The target is a DUF982 domain-containing protein.

Target sequence: MTDEQKTSPDSAEIRLSPDEAVVLFELLSRWSEENVAPTPDAACFESTAECAVLLGLLAGLQKQLVAPFREDYAAIVKAARRRLVPSWDYADLRG

Starting binder sequence: SEALREYARKMFRRARKLIAFYQGIPNPSREQIQDQMEFLLALKEKVELMIREFEAAGDEEGKAEAEAFLREVEALIVAVAAQ

Computed backbone of the complex, before any changes:
Amino acid sequence: MTDEQKTSPDSAEIRLSPDEAVVLFELLSRWSEENVAPTPDAACFESTAECAVLLGLLAGLQKQLVAPFREDYAAIVKAARRRLVPSWDYADLRG
Amino acid sequence: SEALREYARKMFRRARKLIAFYQGIPNPSREQIQDQMEFLLALKEKVELMIREFEAAGDEEGKAEAEAFLREVEALIVAVAAQ
Repeated sequence: MTDEQKTSPDSAEIRLSPDEAVVLFELLSRWSEENVAPTPDAACFESTAECAVLLGLLAGLQKQLVAPFREDYAAIVKAARRRLVPSWDYADLRG
Repeated sequence: SEALREYARKMFRRARKLIAFYQGIPNPSREQIQDQMEFLLALKEKVELMIREFEAAGDEEGKAEAEAFLREVEALIVAVAAQ
């Protein structure tokens, strides 16, 4: 069965490198865990839709990635973070 | 190994958060139900890999905990398939 007659006006496909994927997965996982500080509180969001989008993205990452289920996952994340740091060296998104 | 068991429990906790995310979708569309099923099937495969790691390590406690989680995932798969 084909879906050629169904198109979304604007949809996005974003390709992440292996390093980017595990770093994003760990970030979103940490932000969604109870009793793990610091995490964004309600003041960081203008709509609960933003939270739903992030959780949906996290679910998609978990579906595709094997690394989070490996014993050496912590080392994998650490190495990925190390390789990505040179692209942005400020403590927050503003610079 | 104690480290592997603690790691597995962390991963099960994280997976349960996402399971709850899917369960919280009101009146899910056909596409959302299919996405949920794909997520659960992928999760099942990864839990099965963890069970094999516990078997290889001779860690019967870790294996039993992972098998209990696998049964939870399998029950969810059955429930979603019935929708």

Every structure and binding effect described here is computed, and none is measured.

## Design 1: Met11 and Arg14

How does M11W+R14K alter the interaction between binder and target?

Result: The predicted interaction is diminished. In the starting binder, Met11 rests on the target's Pro68, and Arg14 forms salt bridges with the target's Glu26 and Glu33. The variant cannot be placed reliably, so its contacts offer no explanation. The starting binder remains the current lead.

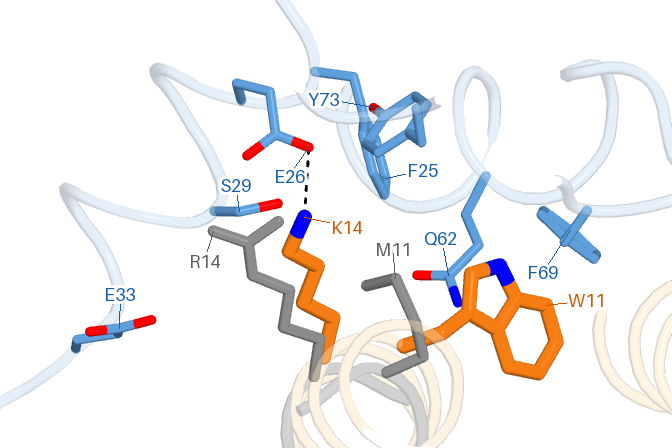
M11W+R14K near target Glu26, Glu33 and Phe69, with old side chains in gray, new ones in orange and target residues in blue. Here and below, any dashes link polar atoms that lie close in one sampled model; the discussion ignores those that don't recur across predictions.

## Design 2: Ser1, Tyr7 and Phe39

What is the expected outcome of S1N+Y7E+F39Q?

Result: Probably much weaker binding, so the current lead stays. Binder Ser1 has no lasting contact, but Tyr7 hydrogen-bonds to the backbone of target Pro68 and Arg70 and leans on Tyr73. Binder Phe39 meets target Gln62. No dependable pose emerges, though trading aromatic rings for polar side chains plausibly costs packing.

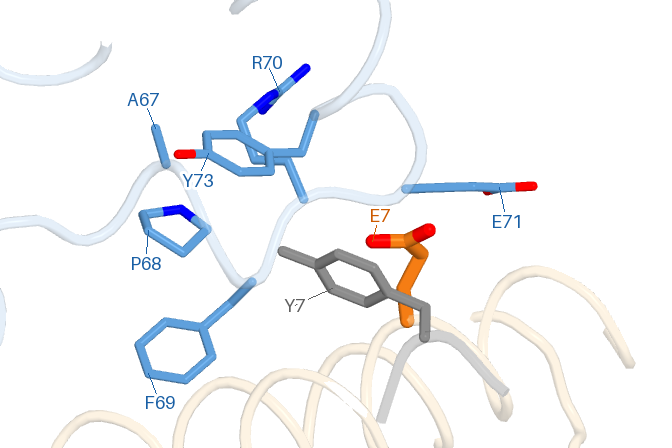
Y7E beside target Pro68, Arg70 and Tyr73.

## Design 3: Leu4 and Glu53

Up, down or flat: where does L4V+E53Q take binding?

Result: Sharply up, in the prediction. Binder Glu53 only grazes target Phe69 and Glu71, whereas Gln53 hydrogen-bonds to their backbone and settles against target Arg70 and Glu71. A neutral amide can donate hydrogen bonds and may relieve repulsion from Glu71. The binder's shorter Val4 largely lets go of that glutamate, while its Met11 gains contact with target Phe25 and Phe69. Neither replacement is tested alone, and both enter the current lead.

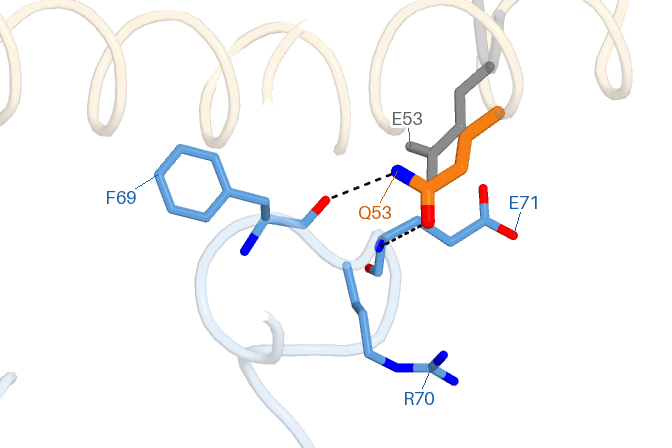
E53Q beside target Phe69, Arg70 and Glu71.

## Design 4: Arg14 and Leu18

Is R14E+L18P likely to strengthen binding?

Result: No, it probably weakens it greatly, and neither replacement is kept. With no trustworthy pose, the reasons are inferred. Glutamate puts a negative charge where binder Arg14 pairs with target Glu26 and Glu33. Proline may distort the binder's first helix just where Leu18 fits against target Leu58, Ala59 and Gln62.

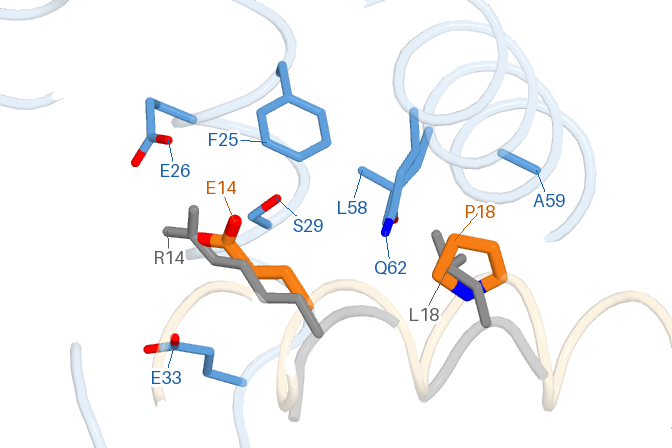
R14E+L18P with target Glu26, Glu33, Leu58, Ala59 and Gln62.

## Design 5: Leu18, Phe39 and Lys46

Would L18F+F39Y+K46T hurt the binder's grip?

Result: Yes, predicted binding is far weaker. The pose shifts: binder Phe18 leaves leucine's patch for target Leu55, and binder Tyr39 loses its hold on target Ala59 and Gln62. Binder Lys46 hydrogen-bonds to the backbone of target Gln62, Lys63 and Leu65, but the shorter threonine keeps only the Lys63 bond. Extra bulk and lost reach may both contribute. The current lead stays.

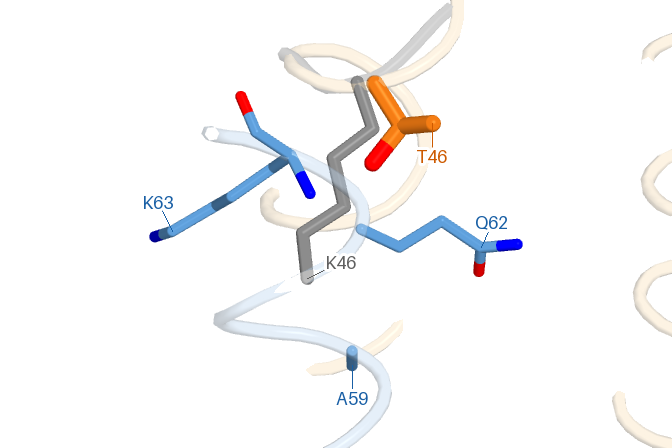
K46T near target Ala59, Gln62 and Lys63, with the old binder laid onto the new pose.

## Design 6: Ala15 and Asp35

Is A15K+D35E positive, negative or null for affinity?

Result: Strongly negative, most likely, and the pair is dropped. Binder Ala15 just brushes target Gln62, and binder Asp35 forms a salt bridge with target Lys63. Lysine may crowd the first site and glutamate may misalign the second, but the modelled complex is too uncertain to tell.

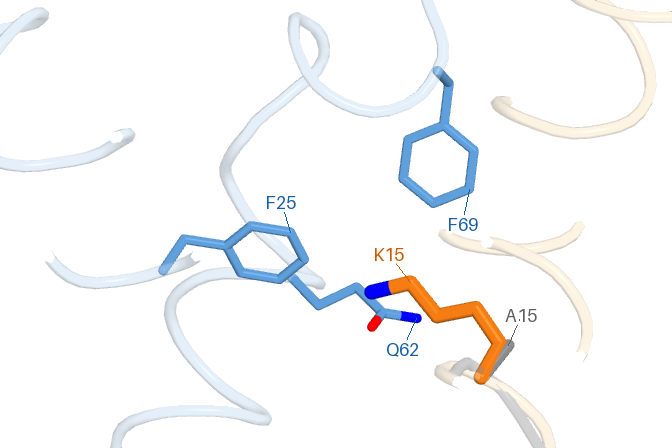
A15K near target Phe25, Gln62 and Phe69, with the variant laid onto the earlier pose.

## Design 7: Ala15, Phe21 and Lys46

How does A15H+F21I+K46F change the interaction?

Result: It is predicted to be greatly diminished, leaving the current lead in place. The variant finds no convincing position on the target. Histidine adds bulk at binder position 15, isoleucine removes the ring lying on target Leu55 and Gly56, and a phenylalanine side chain cannot donate the hydrogen bonds of binder Lys46. Any of these could matter.

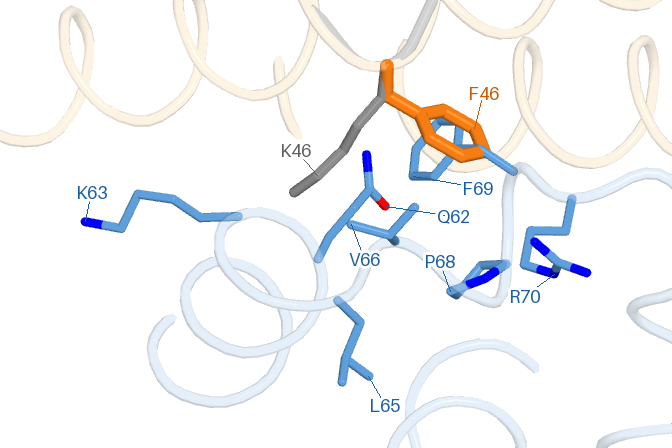
K46F near target Gln62, Lys63, Leu65 and Phe69, with the variant laid onto the earlier pose.

## Design 8: Arg14 and Glu38

What should we expect from R14K+E38R?

Result: Probably diminished binding. Binder Lys14 hydrogen-bonds to target Ser29 but lacks arginine's salt bridges to Glu26 and Glu33, suggesting that positive charge alone is not enough. At binder position 38, a salt bridge with target Lys63 gives way to like charges sitting close together. Both changes look unfavorable, and neither is carried forward.

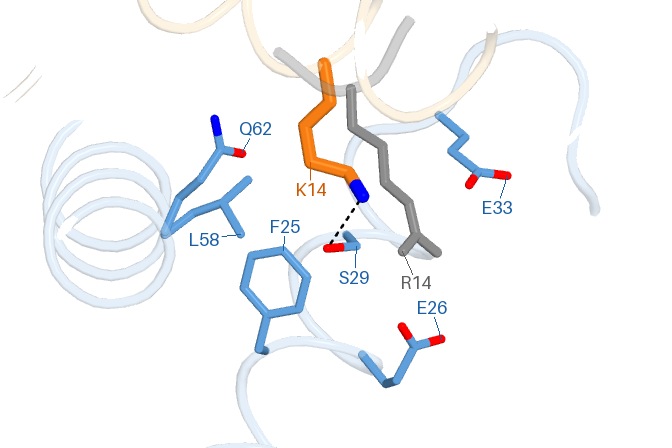
R14K among target Glu26, Ser29 and Glu33.

## Design 9: Val4, Ala15 and Lys46

Does binding go up, go down or stay flat with V4H+A15Y+K46M?

Result: Far down, as computed, so the current lead holds. Binder Val4 and Ala15 only skim target Glu71 and Gln62, respectively, and the new contacts cannot be assigned reliably. Tyrosine may be too large for position 15, while methionine offers much of lysine's length without the amino group that bonds to the target backbone.

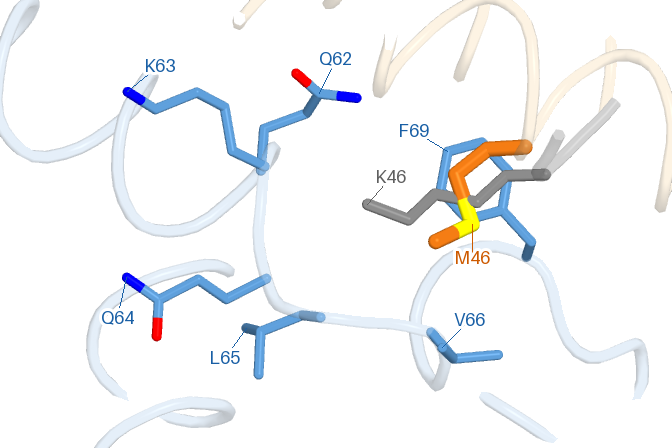
K46M beside target Gln62, Lys63, Leu65 and Val66.

## Design 10: Leu43

Is L43S likely to tighten binding?

Result: No, it probably weakens it. Leu43, on the binder's second helix, sits against target Phe69, and the small, polar serine keeps no stable contact. Binder Arg14 also loses its salt bridges, although binder Lys10 picks up target Glu33. This lone replacement suggests that hydrophobic packing here helps seat the wider interface. Leucine stays.

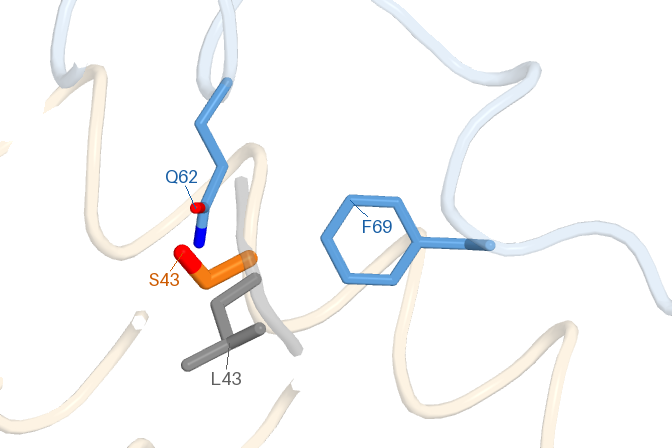
L43S near target Gln62 and Phe69.

## Design 11: Val4, Met11 and Phe21

Would V4L+M11Q+F21W loosen the binder's hold?

Result: No, it is predicted to improve it. The binder's restored Leu4 reaches target Glu71 again. Its Gln11 keeps methionine's contacts with target Pro68 and Phe69 but gives up Phe25. Its Trp21 covers target Leu55 and Gly56, as phenylalanine does, and extends to Ala59. Binder Phe12 also joins in against target Phe69. Broader packing may explain the gain, though no single replacement can claim it. All three pass into the current lead.

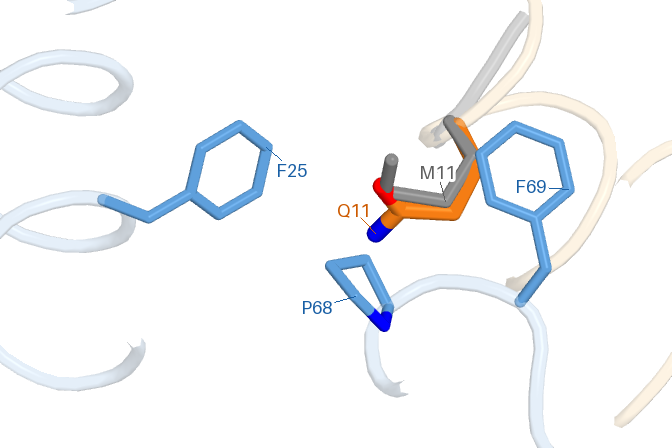
M11Q with target Phe25, Pro68 and Phe69.

## Design 12: Tyr7, Gln11 and Trp21

How does Y7H+Q11R+W21F rate for affinity: positive, negative or null?

Result: Null, most likely. Binder His7 adds a hydrogen bond to the backbone of target Arg70, and binder Arg11 reaches target Phe25. Meanwhile, the smaller ring at binder position 21 gives up target Ala59, and binder Phe12 leaves target Phe69. Gains and losses may roughly cancel, and the current lead is unchanged.

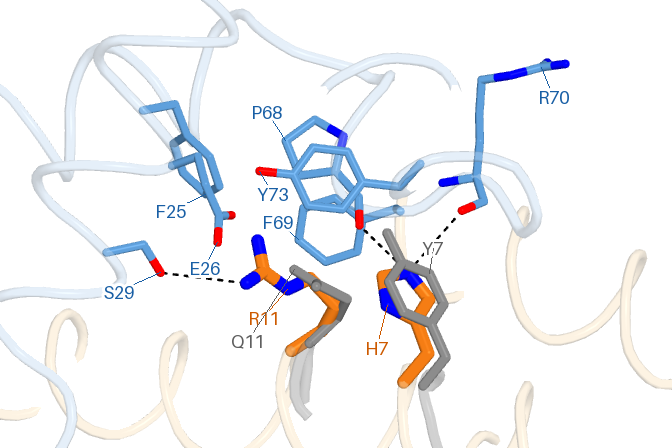
Y7H+Q11R near target Phe25, Pro68, Arg70 and Tyr73.

## Design 13: Ala3, Gln11 and Arg52

What does A3E+Q11R+R52K do to the interaction?

Result: The modelled interaction is diminished, and the set is dropped. Binder positions 3 and 52 have no persistent target contact before or after. Binder Arg11 trades packing against target Pro68 and Phe69 for a bond to the Pro68 backbone and contact with Tyr73. The binder's Leu4, Tyr7 and Phe12 also lose packing, which may outweigh the contacts gained.

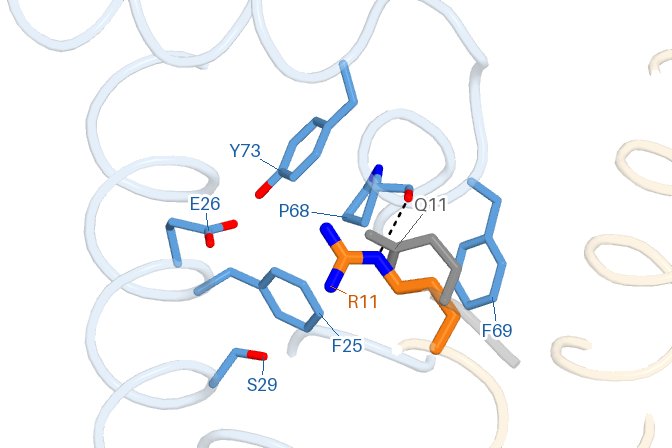
Q11R beside target Pro68, Phe69 and Tyr73.

## Design 14: Arg14

What is the expected effect of R14H?

Result: Probably a large loss of binding. Binder His14 lies against target Phe25 and Leu58 and makes none of arginine's salt bridges to Glu26 and Glu33. Binder Lys10 steps in at target Glu26, apparently without making up the difference. Histidine is shorter and mostly neutral, so this isolated replacement argues for a long, positive side chain. Arginine stays.

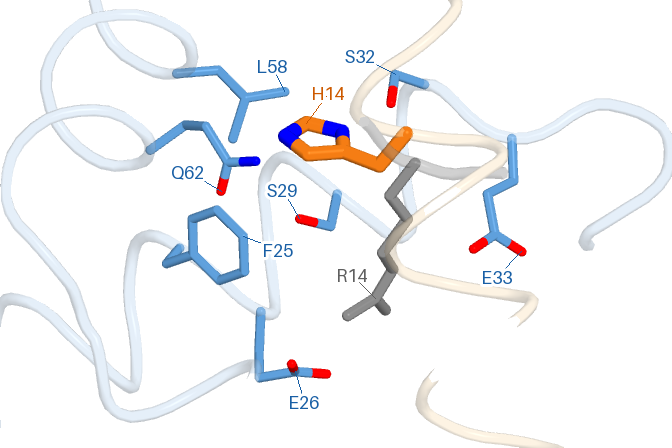
R14H among target Phe25, Glu26, Glu33 and Leu58.

## Design 15: Leu18, Trp21 and Gln53

Up, down or flat: how does L18V+W21L+Q53D affect binding?

Result: Steeply down, by prediction. Binder Val18 no longer reaches target Leu58, and binder Leu21 retains only target Leu55. Binder Asp53 loses glutamine's bonds to the target backbone and brings a negative charge close to target Glu71. Thinner packing and repulsion plausibly add up, and none of these is kept.

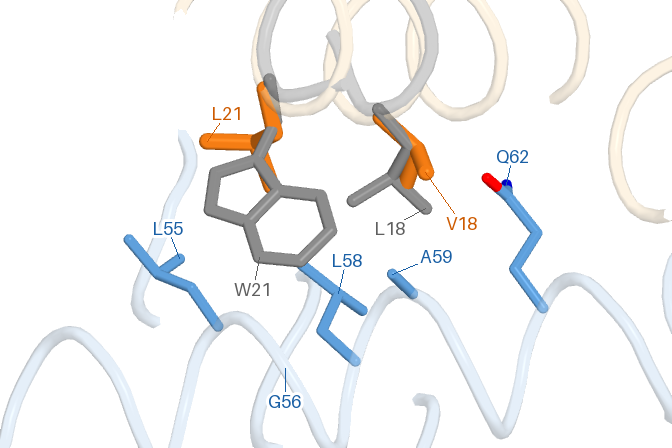
L18V+W21L against target Leu55, Gly56, Leu58 and Ala59.

## Design 16: Gln23 and Glu65

Is Q23E+E65M likely to strengthen binding?

Result: No, it is probably neutral. Position 23 on the binder's first helix and position 65 on its third make no sustained target contact in either form. Binder Lys17 gains a hydrogen bond to the backbone of target Ser32, with no evident benefit. The current lead carries on without these replacements.

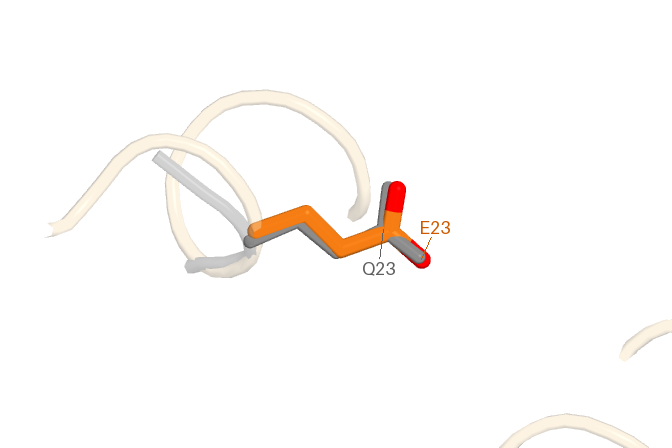
Q23E, with no target residue close enough to be drawn.

## Design 17: Tyr7

Would Y7H hurt the binder's grip on the target?

Result: No, predicted binding improves. Binder His7 keeps tyrosine's hydrogen bond to the backbone of target Pro68 and its contact with Tyr73, while exchanging packing against Pro68 for a bond to the Arg70 backbone. Binder Lys17 also bonds to the backbone of target Ser32. The smaller, nitrogen-bearing ring may fit this stretch of backbone better, and its companions in design 12 may have masked the benefit. His7 joins the current lead.

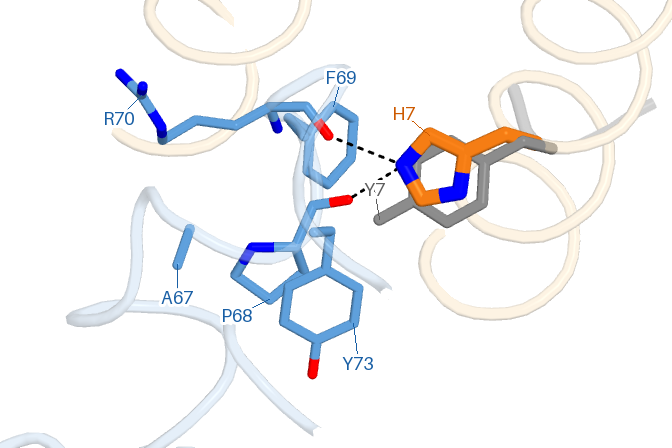
Y7H beside target Pro68, Arg70 and Tyr73.

## Design 18: Arg14, Ala15 and Leu49

Is R14H+A15N+L49M positive, negative or null for affinity?

Result: Negative, most likely. Binder His14 hydrogen-bonds to target Ser29 and Glu33 and, through its backbone, to Gln62, but arginine's salt bridges are gone. Binder Asn15 makes only glancing contact, while Met49 extends from target Phe69 to Val66 and Arg70. The binder's His7, Phe12 and Leu18 also shed contacts. The additions seem too little to compensate, and the current lead stands.

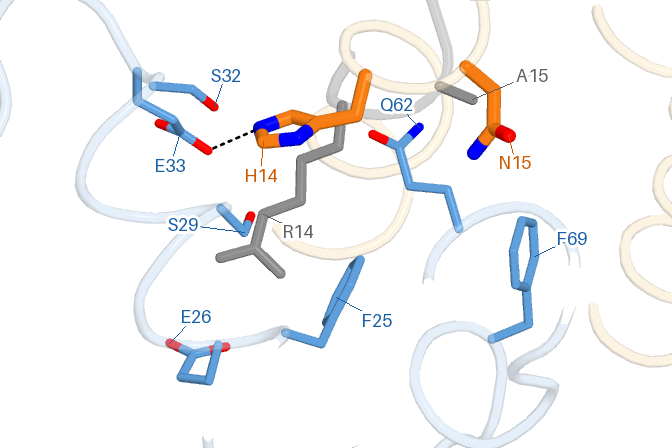
R14H+A15N near target Ser29, Glu33, Gln62 and Phe69.

## Design 19: Leu4, Phe12 and Lys46

How does L4M+F12I+K46E alter the interaction?

Result: The computed interaction is greatly diminished, and the set is not kept. Binder Met4 preserves contact with target Glu71, but the binder's Ile12 and Leu49 lose touch with target Phe69. Binder Glu46 hydrogen-bonds to target Gln62 yet lacks lysine's bonds to the Gln62 and Leu65 backbone. A carboxylate cannot donate to backbone carbonyls, which may explain part of the loss.

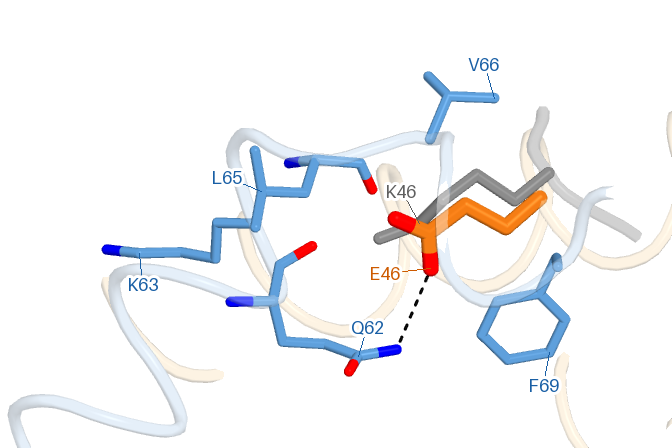
K46E beside target Gln62, Leu65, Val66 and Phe69.

## What this target wants

The best binder overall is design 17, which carries Y7H+M11Q+F21W+E53Q relative to the start and is predicted to bind far better.

Final sequence: SEALREHARKQFRRARKLIAWYQGIPNPSREQIQDQMEFLLALKEKVELMIRQFEAAGDEEGKAEAEAFLREVEALIVAVAAQ

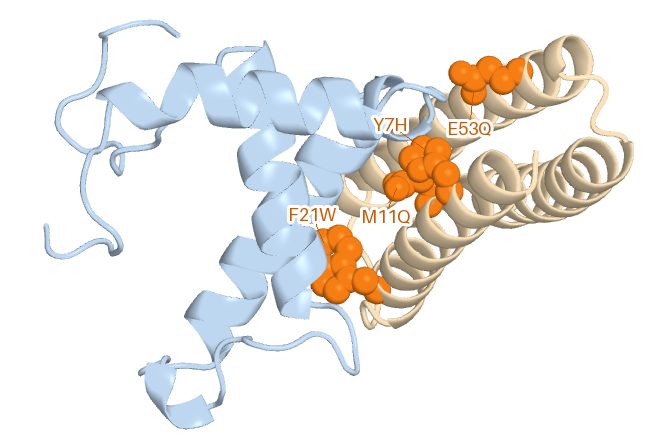
The whole final complex, with the target in pale blue, the binder in pale orange and side chains that differ from the start as orange spheres.

On the binder's first helix, the predictions favor histidine at position 7 for the backbone of target Pro68 and Arg70, and arginine at 14 for target Glu26 and Glu33. On the second, they favor hydrophobic Leu43 against target Phe69, a ring also contacted by binder Gln11, Phe12, Leu49 and Met50. The choices at 7, 14 and 43 have the clearest support, because each is tested alone.

Combined replacements suggest the rest. Binder Leu18 and Trp21 provide hydrophobic cover for the target helix around Leu55 and Ala59, and position 15 seems best kept small. Binder Lys46 and Gln53 supply hydrogen bonds to the target backbone, while acidic Asp35 and Glu38 pair with target Lys63.

The predictions favor avoiding like charges opposite target Glu26, Glu33, Lys63 and Glu71, proline within the binder's first helix, smaller side chains at its hydrophobic contacts, and any replacement that sacrifices the reach and charge of its Arg14 or Lys46.